The target is a bacterial HPr domain-containing protein, with this sequence: MQQVFVKFDDVDQVRNFVNVVNTVEANFELGSGRRIVDPKSILGVFALDLARPQRLVCDSDDSSMLEKISPFLVREKVG

The starting binder is a nanobody, numbered sequentially along its chain: EVQLVESGGGVVQPGGSLRLSCVASRILTDSSLMAWYRQTPGNQRDWLATIISPRNIGYADSVKGRFTVSRDNAKNTVYLQMNSLRPEDTALYYCRDLLRDYWGQGTLVTVSS

Backbone model:
Amino acid sequence: MQQVFVKFDDVDQVRNFVNVVNTVEANFELGSGRRIVDPKSILGVFALDLARPQRLVCDSDDSSMLEKISPFLVREKVG
Amino acid sequence: EVQLVESGGGVVQPGGSLRLSCVASRILTDSSLMAWYRQTPGNQRDWLATIISPRNIGYADSVKGRFTVSRDNAKNTVYLQMNSLRPEDTALYYCRDLLRDYWGQGTLVTVSS
Repeated sequence: MQQVFVKFDDVDQVRNFVNVVNTVEANFELGSGRRIVDPKSILGVFALDLARPQRLVCDSDDSSMLEKISPFLVREKVG
Repeated sequence: EVQLVESGGGVVQPGGSLRLSCVASRILTDSSLMAWYRQTPGNQRDWLATIISPRNIGYADSVKGRFTVSRDNAKNTVYLQMNSLRPEDTALYYCRDLLRDYWGQGTLVTVSS
């Protein structure tokens, strides 16, 4: 199980991120606390506060997920 | 259907620099997820970097600060700028279209005195 933080600067980056996560055969959770969504659903992702970095949890240890997601990664607690 | 052709490999001394190019046979767009890998004999291909836009690039820790990826969509080309090269950077370097899972044929980089 892997945990990373992601951030999106615009709608196109959200769309690209959703497309990328849909190519990964794993279960994901995006968000924290009372707002956790399935990042394979673009509508789900837009329900989050996208001005802030969001926690992404993946149930796979496969490095291929990190290779694909790396352009969206940020450090925890940006700012 | 997508062909990727790497070029720019060669022999360079330690501490040197080299720029690799990857030309795609189809138009690259801002939604094209492109990556660089390298492979030494008897080992799996190692991921180096992934780019989707000029401002969204991820690097493996082993190459951060030494390698830089860029792209020029008008030329259907992705670049890998390699600086401060070391003998352990000697490998066959590949570009890959991550979403279509398409690989180039590779270009050889040799770092030796």

All structures and binding effects described here are computed, not measured.

The first candidate carries L98Q in the nanobody's CDR3, where leucine rests against target K68. Predicted affinity decreases sharply, and no reliable binding pose emerges. The long stem of a lysine offers a nonpolar surface, which a polar amide probably covers less well than leucine does.

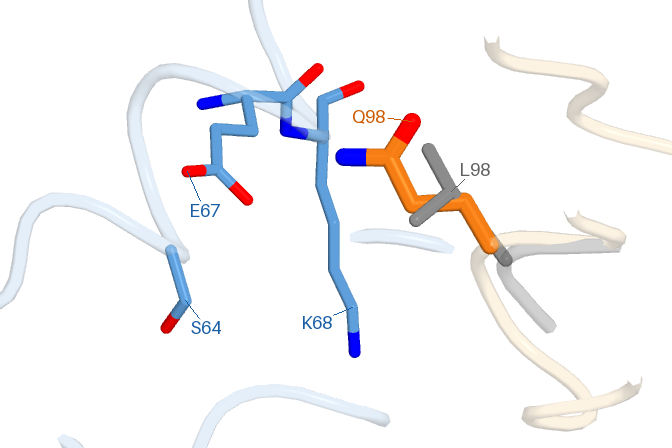
L98Q is laid onto the template's pose, with the old side chain gray, the new one orange, and target S64, E67 and K68 blue. In every panel, a dashed line is a polar contact in that particular model; the text goes by what most predictions agree on, which may be fewer bonds.

G58N adds a side chain in CDR2, at a glycine that only grazes target S70 and P71. Computed binding goes far down, and the nanobody cannot be placed with confidence. There may be little room here, or the backbone may need a conformation that glycine adopts most easily.

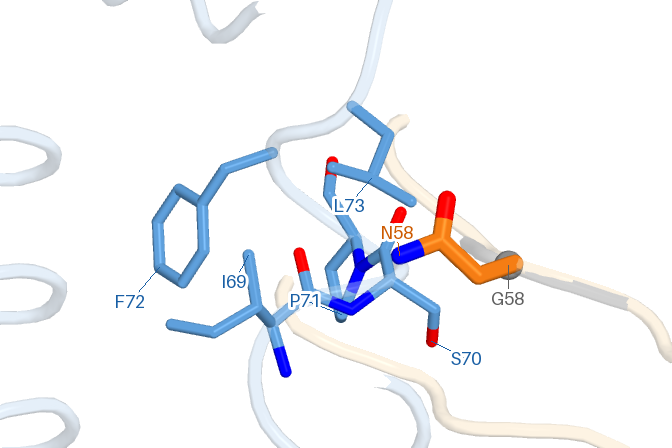
G58N is overlaid on the template's pose beside target residues I69 to L73.

L98M returns to the leucine that lies against target K68. The substitution is predicted to be beneficial, and this candidate becomes the template. Methionine keeps the K68 contact and also reaches target E67. Like glutamine it is unbranched, but it remains nonpolar, which probably helps it settle along the stems of both charged residues.

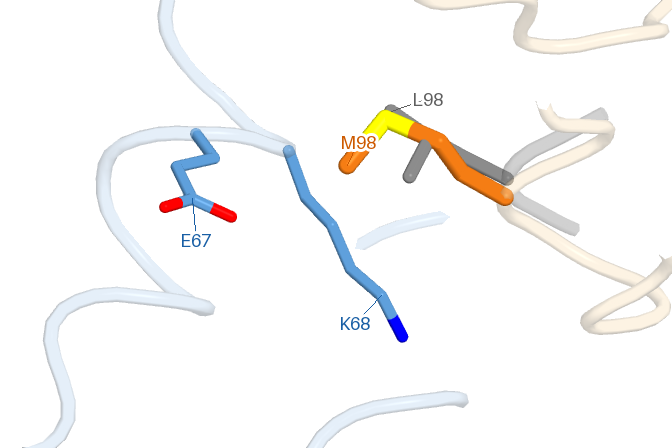
L98M is shown with target E67 and K68.

On this template, G58Q places a longer amide at the glycine skirting target S70 and P71. The candidate ranks far worse and yields no dependable pose. Extra reach does not help, suggesting that the difficulty lies close to the backbone.

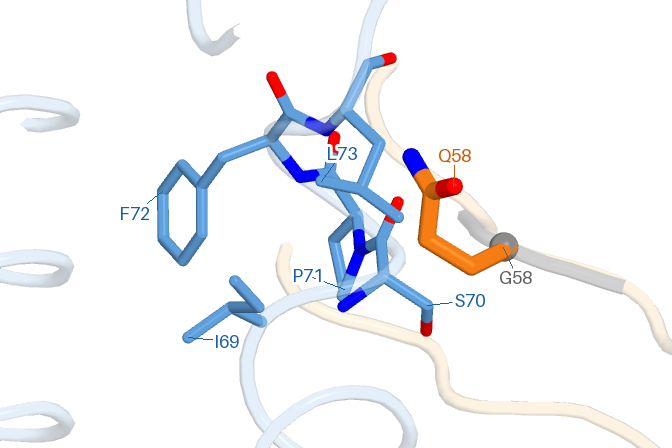
G58Q is laid onto the template's pose near target residues I69 to L73.

M98F puts an aromatic ring in place of the methionine covering target E67 and K68. Predicted affinity decreases steeply, leaving the binding mode uncertain. Nonpolar character alone seems insufficient, and a broad, rigid ring may not fit where a flexible chain does.

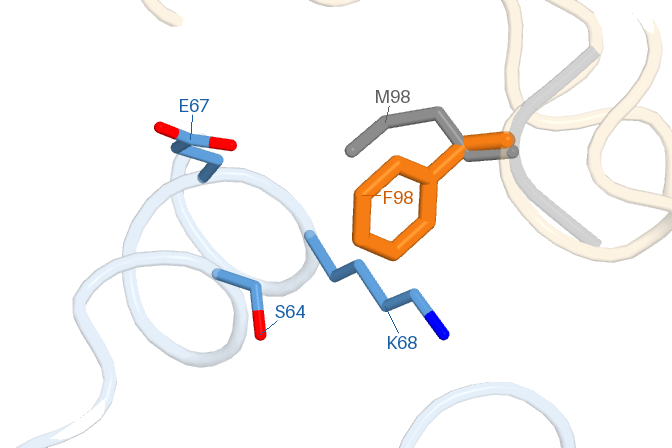
M98F is overlaid on the template's pose with target S64, E67 and K68.

In CDR1, L33I alters a leucine that touches target V20 and K68. Computed binding goes down. Isoleucine holds on to V20 but loses K68, and binder L99 parts from target T23. Binder I52 gains contact with target F72, while binder D30 forms a backbone hydrogen bond to target N16 but also approaches the like-charged target D12. The lost packing and this repulsion plausibly outweigh the gains.

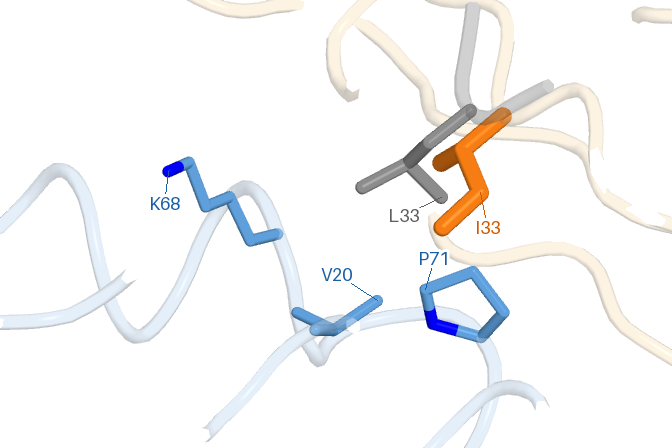
L33I is shown among target V20, K68 and P71.

R96W replaces a CDR3 arginine that only brushes target E67. It is predicted to be strongly deleterious, and no trustworthy pose is found. The indole may be too bulky, and the substitution also removes a positive charge near the target's glutamate.

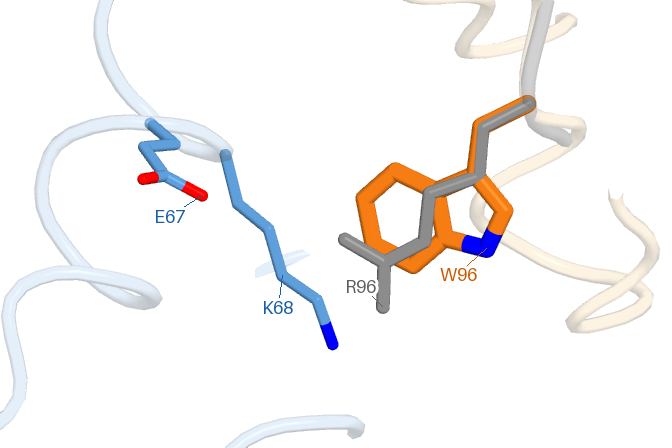
R96W is laid onto the template's pose beside target E67 and K68.

R96S puts a small polar residue at the same position on the fringe of target E67. This candidate ranks worse. Serine makes no lasting target contact, although binder T50 gains a hydrogen bond to target S70 and binder I52 meets target F72. Since a small residue also costs something, arginine probably contributes through its charge or by supporting the loop.

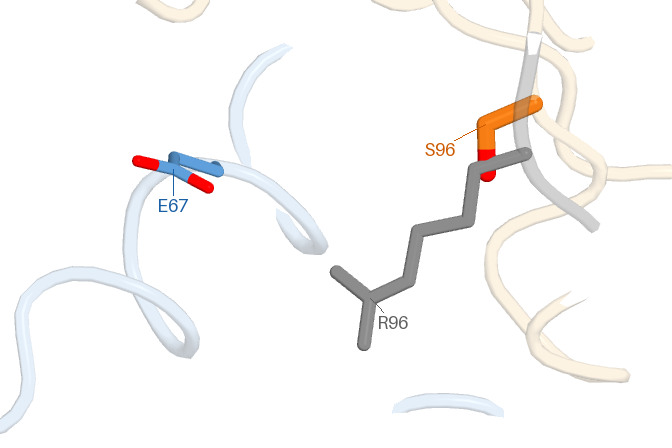
R96S is shown with target E67.

N56E introduces a charge in CDR2, where asparagine lies against target Q13 and hydrogen-bonds to the backbone of target P71. Predicted affinity decreases. The nanobody adopts a different pose, in which the glutamate forms a salt bridge with target R15 and touches target F46. Glutamate cannot donate a hydrogen bond to a backbone carbonyl, which may unsettle the original arrangement. A new salt bridge need not mean a better interface.

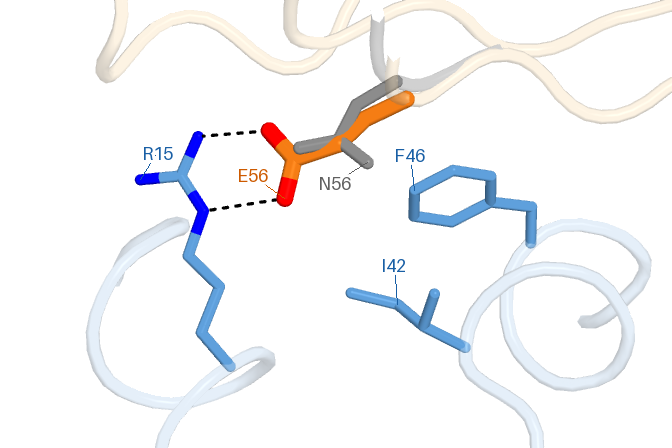
N56E is shown with the old binder laid onto the new pose, near target R15, I42 and F46.

R96L tries a medium-sized nonpolar residue in place of the arginine at the edge of target E67. Computed binding goes down sharply, with no convincing pose. Large, small and medium replacements have all lost ground, the hydrophobic ones most, consistent with a preference for a polar and ideally positive side chain.

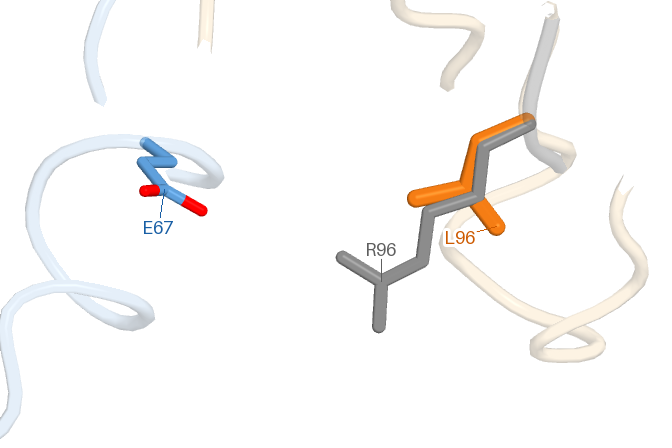
L96 is laid onto the template's pose to show R96L beside target E67.

P54V changes a CDR2 proline that has no persistent contact with the target. The candidate ranks better and becomes the template, carrying V54 along with M98. Valine stays off the target too, but contacts appear elsewhere: binder S31 and the backbone of binder D30 hydrogen-bond to target N16, and binder I52 rests on target F72. Releasing proline's backbone constraint may let the neighboring loops seat more comfortably.

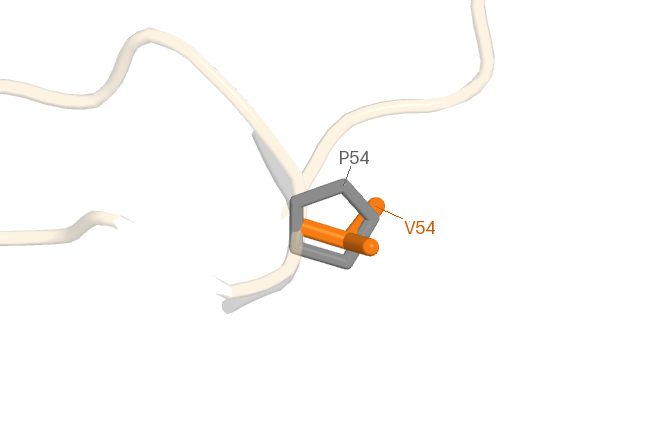
P54V is shown with no target residue close enough to be drawn.

S32D/N56H pairs a substitution at a CDR1 serine, which lacks a stable target contact, with one at the asparagine that now hydrogen-bonds to target Q13 and lies against both Q13 and P71. Predicted affinity increases, and both substitutions enter the template. Binder D32 remains unengaged, while H56 leans on target Q13 and forms a hydrogen bond to target D9. Histidine can donate to a carboxylate that glutamate would repel, an appealing explanation, but neither substitution is tested alone, so the credit belongs to the pair.

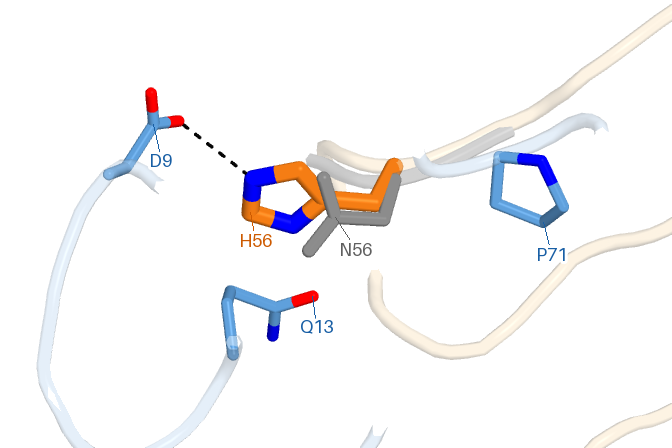
N56H is shown with target D9, Q13 and P71.

G58N comes up again on the updated template, where the glycine still just skims target S70 and P71. It is predicted to be strongly deleterious, and the pose is again unresolved. The nearby CDR2 substitutions apparently do not relieve whatever restricts this position.

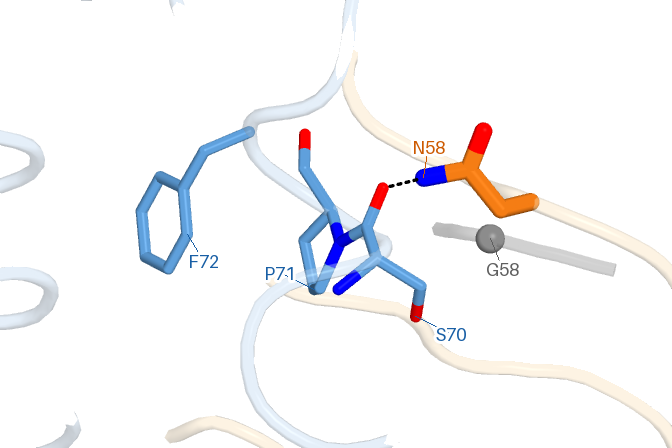
G58N is shown beside target S70, P71 and F72.

M98Y exchanges the methionine lying across target E67 and K68 for tyrosine. The candidate ranks far worse and has no reliable pose. A hydroxyl could in principle bond to either charged residue, but the result echoes phenylalanine and suggests that the ring itself fits poorly.

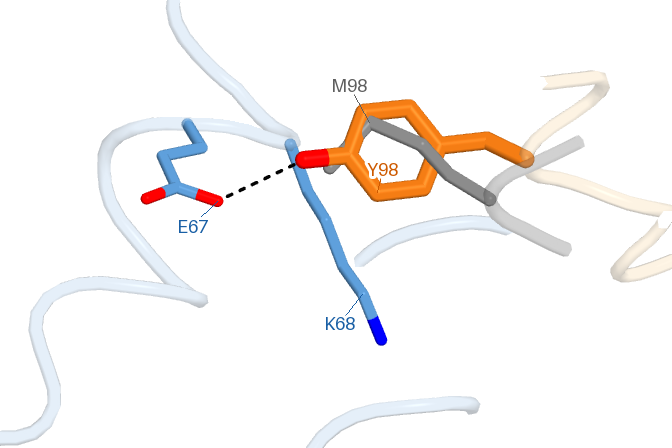
M98Y is shown with target E67 and K68.

I51L shifts the branch point of a CDR2 side chain at a position that scarcely reaches target P71. Computed binding goes far down. Leucine makes the same marginal contact, so the contacts do not explain the loss. One possibility is that isoleucine helps shape CDR2 from within the nanobody.

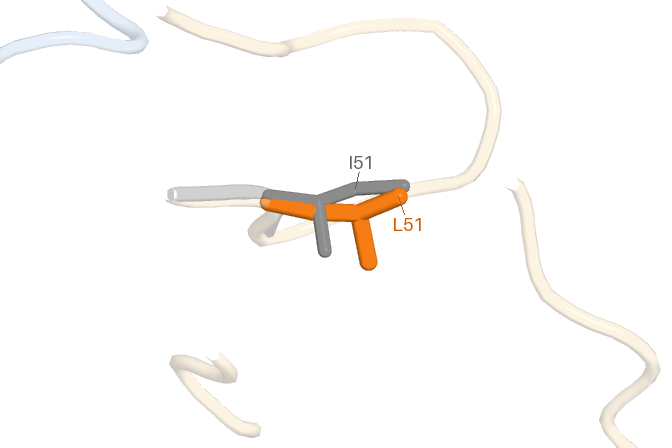
I51L is shown without target residues, as none lies close enough to be drawn.

T50I/H56L makes two CDR2 positions nonpolar. Binder T50 hydrogen-bonds to the backbone of target E67 and touches target P71, while binder H56 bonds to target D9 and rests against target Q13. Predicted affinity decreases greatly, and the complex cannot be modelled with confidence. Neither new side chain can make those hydrogen bonds, a likely cause, although the loss cannot be assigned to either substitution alone.

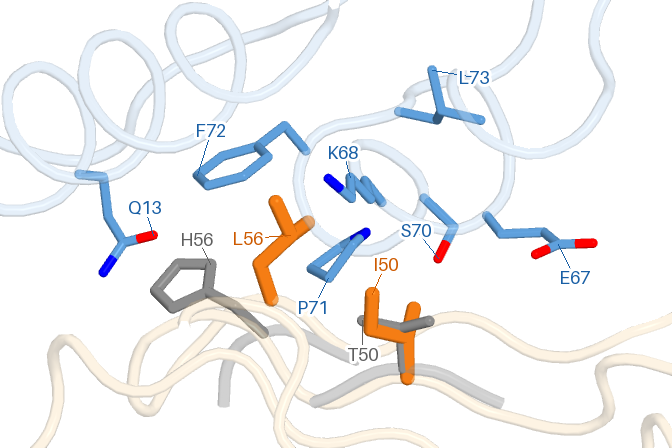
T50I/H56L is laid onto the template's pose near target residues including Q13, E67 and P71.

L33F/I52N alters the leucine touching target V20 and K68 together with the CDR2 isoleucine touching target N16, P71 and F72. The pair is predicted to be neutral, and the template stays as it is. Binder F33 keeps target V20, gives up K68 and spreads over N16, P71 and F72. Binder N52 still meets target N16 and P71 and now hydrogen-bonds to Q13 and N16. However, binder S31 loses its bond to target N16, and binder R96 comes close to the like-charged target K68. The gains and costs appear to cancel.

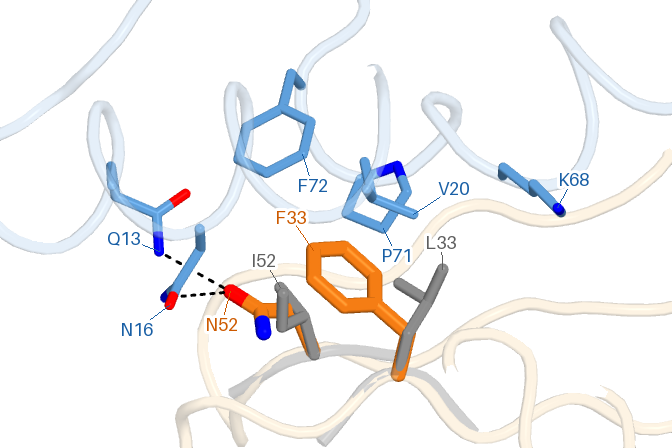
L33F/I52N is shown with target Q13, N16, V20, K68, P71 and F72.

The best design overall is S32D/P54V/N56H/L98M, which ranks far better than the starting nanobody and has a confidently predicted interface. Its sequence is: EVQLVESGGGVVQPGGSLRLSCVASRILTDSDLMAWYRQTPGNQRDWLATIISVRHIGYADSVKGRFTVSRDNAKNTVYLQMNSLRPEDTALYYCRDMLRDYWGQGTLVTVSS

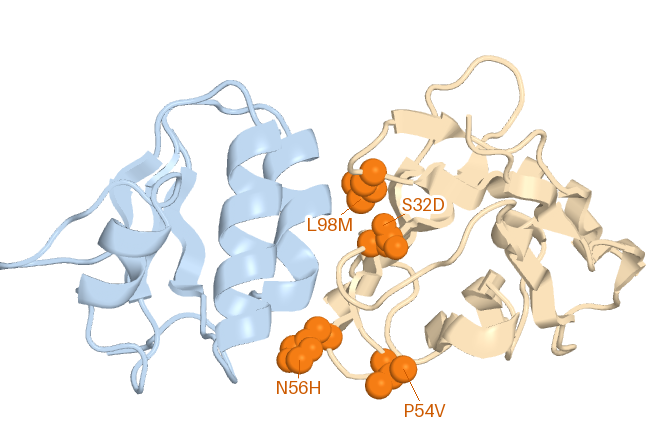
The whole final complex is shown with the target pale blue, the binder pale orange and the side chains of S32D/P54V/N56H/L98M as orange spheres.

The predictions favor a binder that covers the target's helical surface around V20, E67, K68, P71 and F72 with nonpolar side chains and secures it with hydrogen bonds. Binder L33, I52, M98 and L99 supply the packing, along with framework W47 against target E67 and S70. At position 98, flexible, nonpolar methionine does best among the residues tried. Binder Y37 and T50 hydrogen-bond to target E67, binder S31 and the D30 backbone engage target N16, and binder H56, favored in combination with D32, reaches target D9.

Binder positions with little or no target contact matter as well: the predictions favor keeping I51, G58 and R96, and prefer valine to proline at 54. They disfavor glutamine or an aromatic ring at 98, amides at 58, isoleucine at 33, glutamate at 56, hydrophobic residues at 96, and making 50 and 56 nonpolar together.